# A nanobody interface with a PepSY-like domain

Exposed phenylalanines and a cluster of arginines and lysine lie side by side at this site, so a binder must accommodate both nonpolar rings and positive charge. The target is a putative beta-lactamase-inhibitor-like PepSY-like domain-containing protein from Bacteroidales, and the binder is a nanobody (VHH). All structures and binding outcomes here are computed predictions, not measurements.

Target sequence: MKNTRKMMAFLIGITLLTISPAYADHDRAVTTEQMPRQAQEFIARYFPGEKIAYAKKESDFFEVIYEVMFTNGSKVEFRRNGAWKEVDCRYSSLPAGIVSMPIETKVQELYPGAAVIKIERDKQEVEVKLNNGMELTFDRSHNLIGIDD

Starting nanobody: QVQLVESGGGSVQAGGSLRLSCAASGQTSSIIRMGWFRQAPGKEREGVAALSLEDGSTYYADSVKGRFTVSLDNAKNTVYLQMNSLKPEDTALYYCAALAPDEDDPDEGWYKIYWGQGTQVTVSA

Here is the predicted structure of the unmutated complex.
């Protein structure tokens, strides 16, 4: 414990979060203001008016991820600098502007009228999940390289 | 752009201690974490200990907590692993690693991991 008096103030300020042993696992609750600026801006742009159910920071050896869960069931994961890693809107669909135009175009070409409900990316690939149950995998040049159900 | 050189490996009897060192050179100003991974024969490489250069937070595998200590000499860009109460199951090739932002794709927050060549630690019963 670094500071007992400041911990008491933080405990009062965090009473809306779960009291969790996550501190021993390097997961911890965070407020929106403790997230990277880029993540805050992403939330304000694409999820305006959505209420946050929880936000947390997950850390291990070389990985840092910020996770935000909204009360409507949508979830966003961000990398250390605040760039998104995963957007999951399984009970709705992704806000416009998150899926790149080439990928959106290909989705509509193959499955007219389908909506993307989840997207995730790493250095190699982008994967989207559609509300019709299909999963499409693209390389980072936006070429379709896989389809799965 | 970053080179890592480990030293300090060797053979010890169970219960003994070793101190590993890892000196970073090259474009070190972008490094945000340094740490140690290990790989025993026939096993996958696993994280052992790491230290954040951003806030000093440390991370340890459960199997080494209380026995190993990671530390940093920031002026020399050198990370250390003090290994105490060594056990035969600690026998492995130990790799230093450094994490830095990937400058080739700054918009998406990717990272690059630089690896050392490894230093052998052998703990006999």
């Amino acid at each position: 414990m670094k500071n007992t008096r400041k911990m008491m103030a933080f405990l009062i300020g965090i009473t809306l979060l779960t009291i969790s042993p996550a501190y021993a696992d390097h997961d911890r609750a965070v407020t929106t203001e403790q997230m990277p600026r880029q993540a805050q801006e992403f939330i304000a742009r694409y999820f305006p008016g959505e209420k946050i159910a929880y936000a947390k920071k997950e850390s291990d050896f070389f990985e840092v991820i910020y996770e935000v869960m909204f009360t409507n069931g949508s979830k966003v994961e961000f990398r250390r600098n605040g760039a998104w890693k995963e957007v999951d809107c399984r009970y709705s669909s992704l806000p416009a502007g998150i899926v790149s135009m080439p990928i959106e175009t290909k989705v509509q070409e193959l499955y007219p009228g389908a909506a993307v409900i989840k997207i995730e990316r790493d250095k190699q690939e982008v994967e989207v999940k559609l509300n019709n149950g299909m999963e499409l995998t693209f390389d980072r040049s936006h070429n379709l390289i896989g389809i799965d159900d | 752009q970053v080179q890592l050189v480990e030293s300090g490996g060797g053979s010890v009897q169970a219960g003994g201690s070793l101190r590993l060192s890892c000196a970073a050179s090259g474009q070190t100003s972008s490094i945000i974490r340094m740490g140690w991974f290990r790989q025993a024969p026939g096993k996958e490489r696993e994280g052992v200990a790491a230290l954040s250069l951003e806030d000093g937070s440390t991370y340890y595998a459960d199997s080494v907590k209380g026995r190993f200590t990671v530390s940093l000499d920031n002026a020399k860009n050198t990370v250390y692993l003090q290994m105490n109460s060594l056990k035969p199951e600690d026998t492995a090739l130990y790799y230093c690693a450094a994490l830095a932002p990937d400058e080739d794709d700054p918009d998406e927050g990717w990272y690059k991991i630089y690896w050392g060549q490894g230093t052998q630690v052998t703990v006999s019963a």

Numbering is sequential along each chain and follows no antibody scheme. Mutations always refer to the binder, and each variant is compared with its parent, the best design up to that point.

## CDR3 and the supporting loops

The first variant combines R33→M and W110→Y. In CDR1, R33 hydrogen-bonds to the backbone of target D60 and F61, packs against F62 and lies near the like-charged R80. In CDR3, W110 rests on target R79, R121, D122 and K123. Predicted binding strength grows greatly, and this variant becomes the parent. M33 packs against target F61 and F62, while Y110 contacts R79, D122 and K123 and hydrogen-bonds to R140 and the D122 backbone. Relief of repulsion and the new hydrogen bonds are both plausible contributors, but their shares cannot be separated.

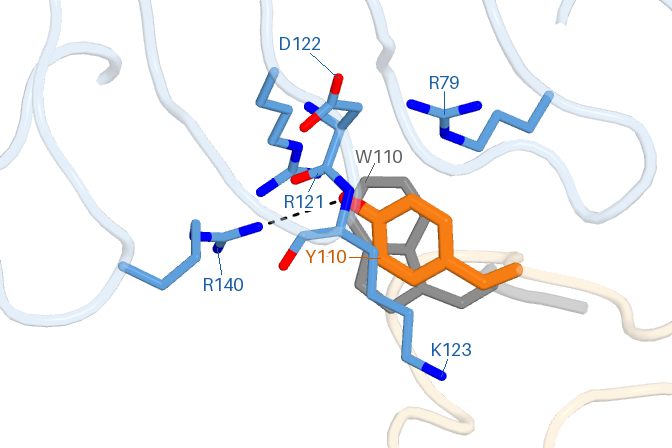
W110→Y beside target R79, R121, D122, K123 and R140, with the old side chain gray, the new one orange and target residues blue. The close-ups each come from a single predicted structure, whose polar contacts are dashed; only those that persist from model to model count as bonds in the text.

T58→I and A98→P alter residues in CDR2 and CDR3 that only graze target H26 and F62, respectively. Applied to the parent, the pair is predicted to disfavor binding strongly. Neither new residue keeps a steady contact, the pose shifts, and binder Y59 leaves target D60. Proline may distort the base of CDR3, although neither mutation is tested alone.

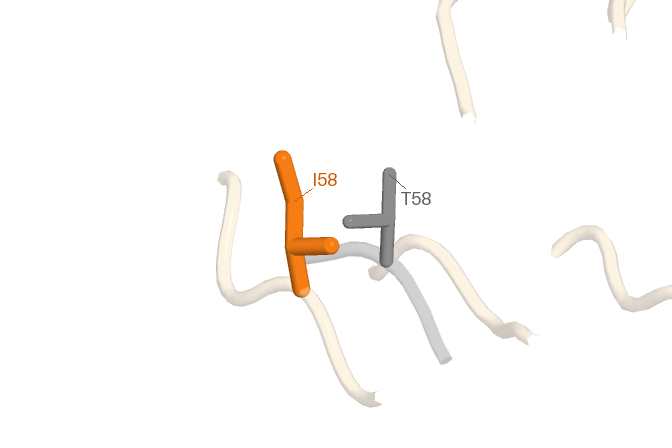
T58→I, with no target residue near enough to be drawn.

Y110→L replaces the ring that contacts target R79, D122, K123 and R140. This binder is a weaker predicted hit than the parent. In a shifted pose, leucine reaches only R79 and K123. The loss of tyrosine's hydrogen bonds is a likely cause, and a new backbone hydrogen bond between binder E108 and target R79 apparently does not compensate.

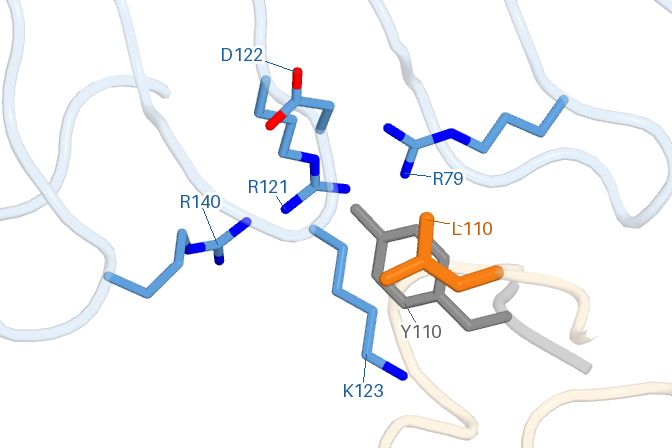
Y110→L among target R79, R121, D122, K123 and R140.

Y110→R puts a positive charge in place of the same hydrogen-bonding ring. The variant's affinity is estimated to be far lower than the parent's. Arginine packs against target R79 and D122, but the tyrosine's hydrogen bonds are gone and the pose moves. Repulsion from R79 probably adds to the cost, despite a new salt bridge from binder D107 to target R140.

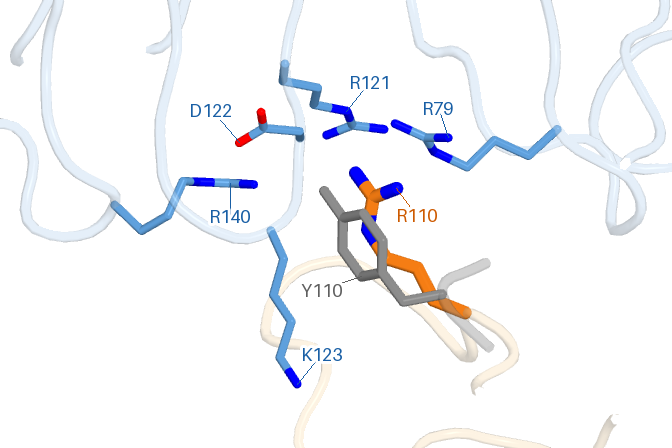
Y110→R among target R79, R121, D122, K123 and R140.

Y111→F removes the hydroxyl from a CDR3 ring lying against target R80. For this binder, the mutation hinders predicted binding. Phenylalanine still packs on R80, so the contacts do not explain the loss, though a polar group may be preferred beside this charge.

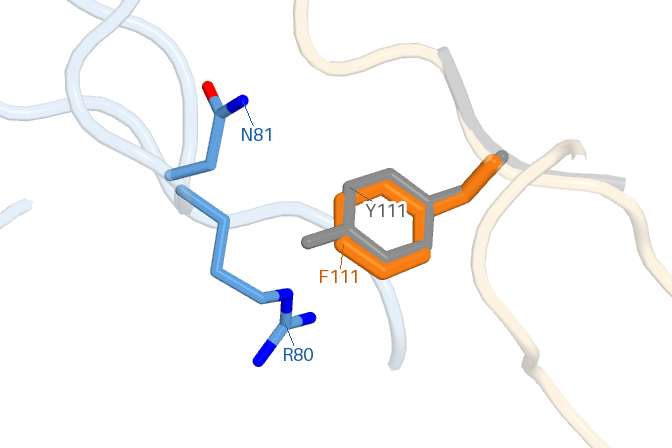
Y111→F near target R80 and N81.

## The phenylalanine patch and its surroundings

M33→E and M34→F change adjacent CDR1 residues: M33 covers target F61 and F62, and M34 only brushes F62. Modelled against the target, the variant shows essentially no change in affinity, and the parent is retained. E33 forms a salt bridge with target R80, packs against F62 and hydrogen-bonds to its backbone, while F34 stays peripheral. These gains may be offset by lost packing, including binder A50 on target F62 and binder Y59 on target D60 and F61.

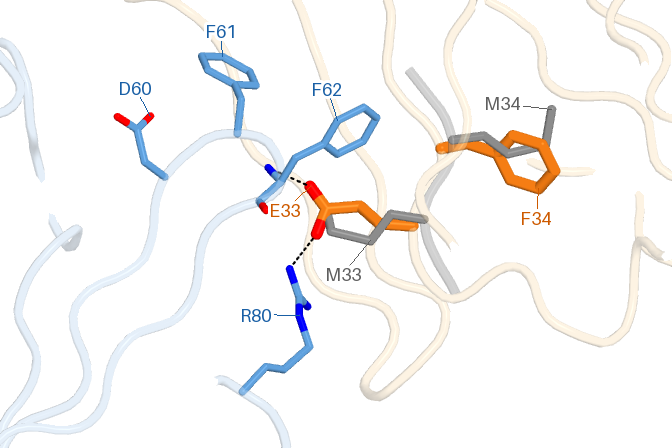
M33→E and M34→F near target D60, F61, F62 and R80.

Y59→W and L99→S affect a CDR2 ring spanning target H26, S59, D60 and F61, and a CDR3 leucine against target F62. Predicted binding strength shrinks sharply. The pose changes, with W59 on target Y23 and H26, and S99 touching F61 and hydrogen-bonding to its backbone. Either the larger ring or the loss of leucine's nonpolar cover could be responsible.

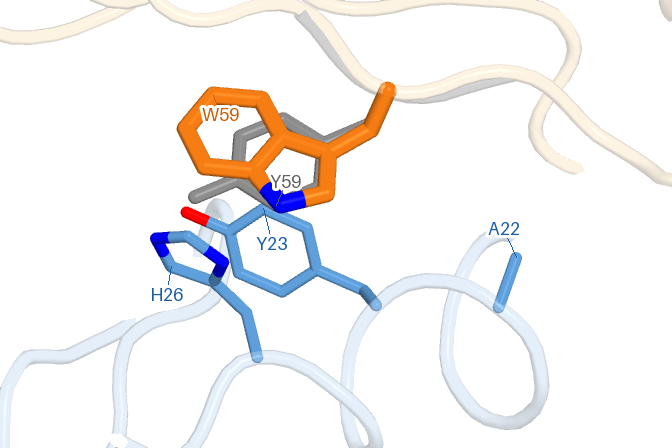
Y59→W near target A22, Y23 and H26, with the old binder superimposed on the new pose.

M33→T shortens the side chain on target F61 and F62, and T58→A trims a residue at the edge of target H26. Together they are predicted to disfavor binding. T33 reaches only F62, while A58 remains marginal. Lost cover of F61, with no salt bridge in exchange, is a reasonable explanation, but a contribution from A58 cannot be excluded.

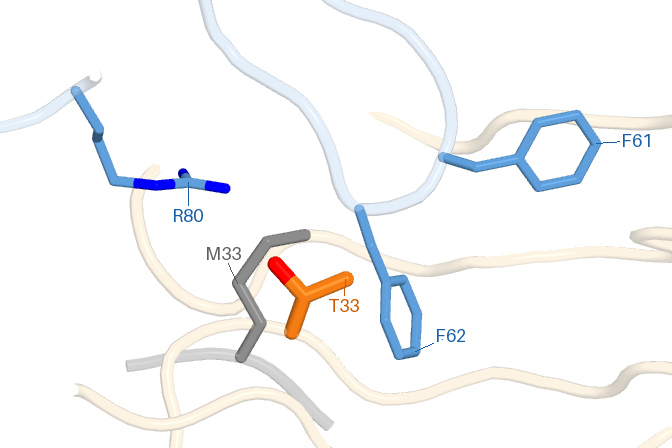
M33→T near target F61, F62 and R80.

## The basic cluster and the CDR2 edge

Y110→I substitutes a branched aliphatic side chain for the tyrosine that touches target R79, D122, K123 and R140. The resulting binder is a much weaker predicted hit than the parent. The pose shifts, and isoleucine contacts only K123. Like leucine, it has no hydrogen-bonding side chain, and its poorer packing may explain the larger penalty.

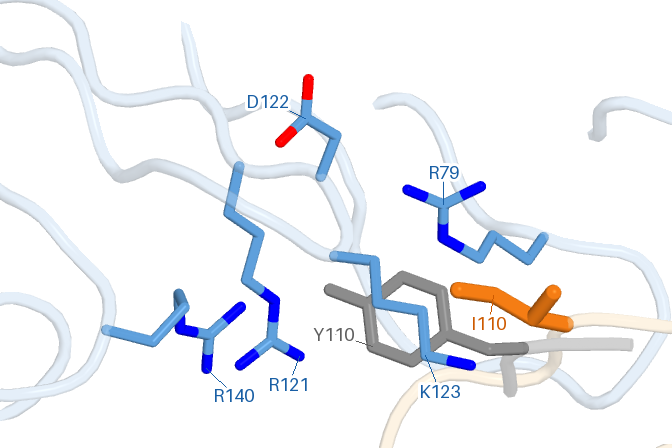
Y110→I among target R79, R121, D122, K123 and R140.

Y110→H and Y111→R replace both that tyrosine and its neighbor on target R80. Affinity is estimated to be far below the parent's. No reliable pose emerges, so new contacts cannot be assigned. Histidine may be too short to reproduce tyrosine's hydrogen bonds, and arginine could repel R80, but both ideas are conjecture.

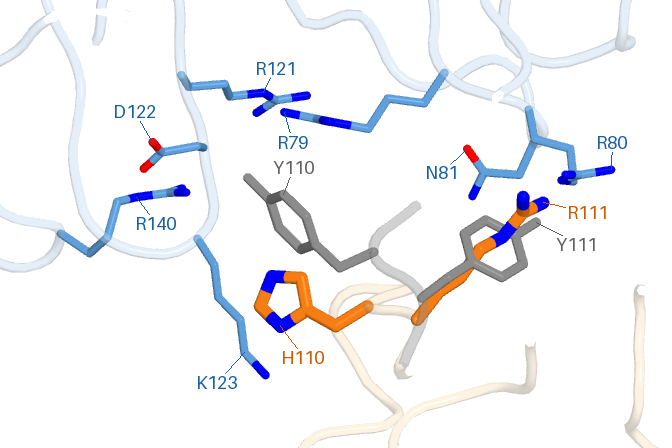
Y110→H and Y111→R laid onto the parent's pose, near target R79, R80, N81, R121, D122, K123 and R140.

Y59→F removes the hydroxyl from the CDR2 ring against target H26, S59, D60 and F61. The mutation is predicted to be binding-neutral and is not carried forward. Phenylalanine keeps the same contacts, suggesting that the ring does the work at this position.

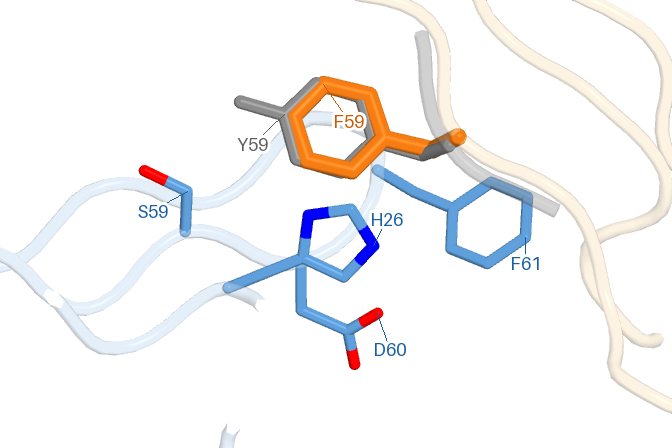
Y59→F beside target H26, S59, D60 and F61.

L99→V shortens a side chain on target F62, while G109→E enlarges a CDR3 residue that skims target R79, N81 and A83. Modelled against the target, the variant shows a large loss in affinity. Its pose is too uncertain to interpret. Reduced packing or the loss of glycine's backbone freedom could each contribute.

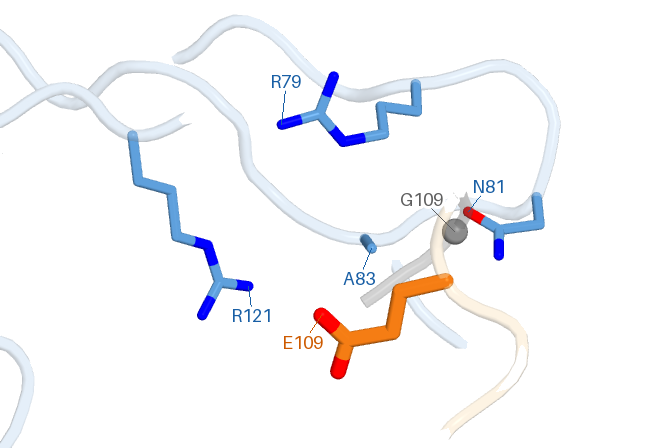
G109→E near target R79, N81, A83 and R121.

## CDR3 along the arginines and lysine

Y111→E exchanges the ring on target R80 for a carboxylate. Predicted binding strength grows substantially, and this variant becomes the parent. E111 forms a salt bridge with R80. Because this is the only mutation, the gain belongs to it, and charge pairing appears to serve better here than aromatic packing.

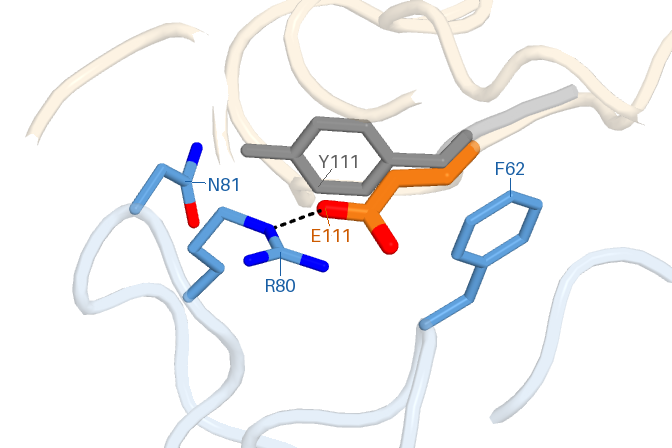
Y111→E near target F62, R80 and N81.

G35→A and G109→Y add side chains to glycines: one in CDR1 grazing target F62, the other close to target R79, N81 and A83. Applied to the new parent, they strongly disfavor predicted binding. A35 packs against F62, and Y109 against A83 and R121. However, binder A50 loses target F62, and binder E108 loses its packing and salt bridge with target R121. The added bulk seems to displace existing partners, though the effects are not separable.

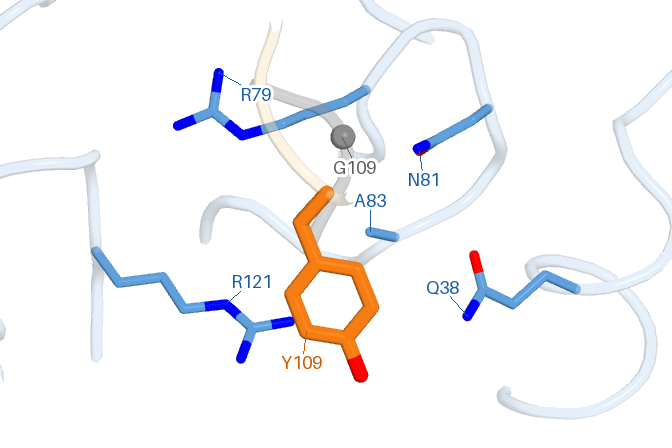
G109→Y near target Q38, R79, N81, A83 and R121.

E111→S replaces the glutamate paired with target R80 by a short, neutral side chain. This binder is a weaker predicted hit than the parent. Serine makes no persistent target contact. Binder E54 forms a salt bridge with R80 instead, which apparently does not replace the contribution of E111.

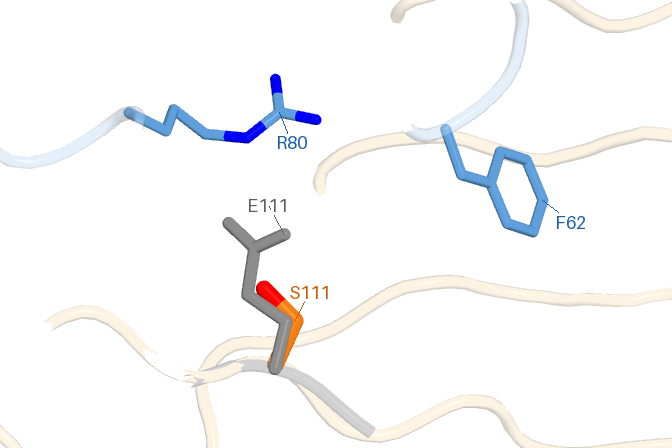
E111→S near target F62 and R80.

D104→E and E111→N alter CDR3 residues that form salt bridges with target K123 and R80, respectively. The estimated affinity is lower than the parent's. E104 has no stable contact despite retaining its charge, and N111 only grazes R80, which again pairs with binder E54. The lost salt bridges probably account for the decline, in unknown proportions.

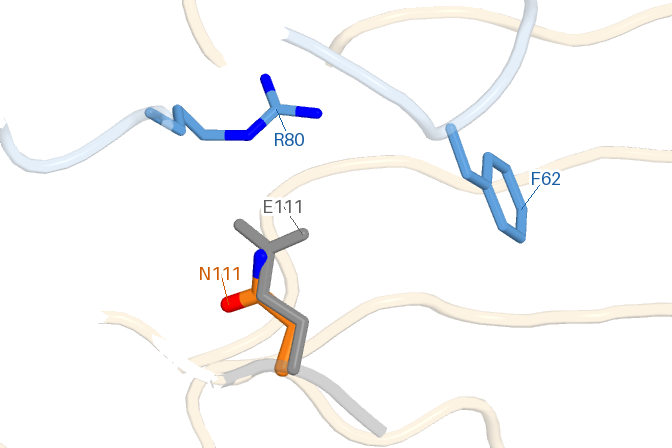
E111→N near target F62 and R80.

D102→S and D107→S remove negative charges from CDR3: D102 pairs with target K123, whereas D107 lies loosely beside target Q38, N81 and A83. The combination is predicted to be binding-neutral and is not adopted. S102 hydrogen-bonds to K123, and S107 remains peripheral. That hydrogen bond, with binder D104 still available to pair with the lysine, may be sufficient.

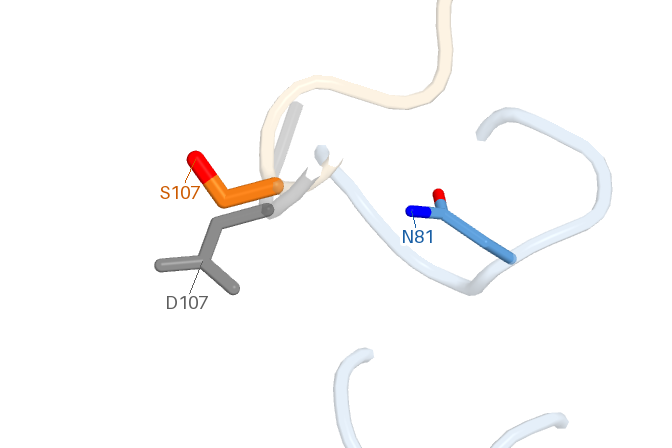
D107→S near target N81, with the old binder superimposed on the new pose.

## The assembled interface

The best design carries R33→M, W110→Y and Y111→E. Its predicted binding is far stronger than that of the starting nanobody, and its interface is modelled with confidence.

Final nanobody: QVQLVESGGGSVQAGGSLRLSCAASGQTSSIIMMGWFRQAPGKEREGVAALSLEDGSTYYADSVKGRFTVSLDNAKNTVYLQMNSLKPEDTALYYCAALAPDEDDPDEGYEKIYWGQGTQVTVSA

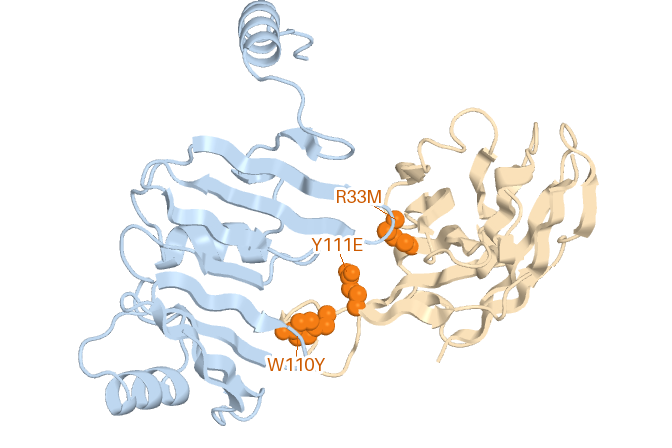
The final complex, with the target pale blue, the binder pale orange and side chains that differ from the start as orange spheres.

The predictions favor nonpolar cover for target F61 and F62, supplied by binder M33, F37, A50, Y59, A97, L99 and I113. Tyrosine and phenylalanine serve equally at position 59, and glutamate at 33 is tolerated, at least alongside F34.

Against the basic cluster, they favor glutamate at binder position 111 for target R80, and tyrosine at 110 for its combined packing and hydrogen bonds to target R140 and the D122 backbone. Binder E108 pairs with target R121 and R140, and binder D102 and D104 with target K123, although the charges at 102 and 107 appear dispensable.

The predictions disfavor aliphatic or positive side chains at 110 and loss of the carboxylate at 111. On weaker evidence from paired mutations, they also argue against proline at 98, smaller residues at 99, tryptophan at 59 and added bulk at glycines 35 and 109.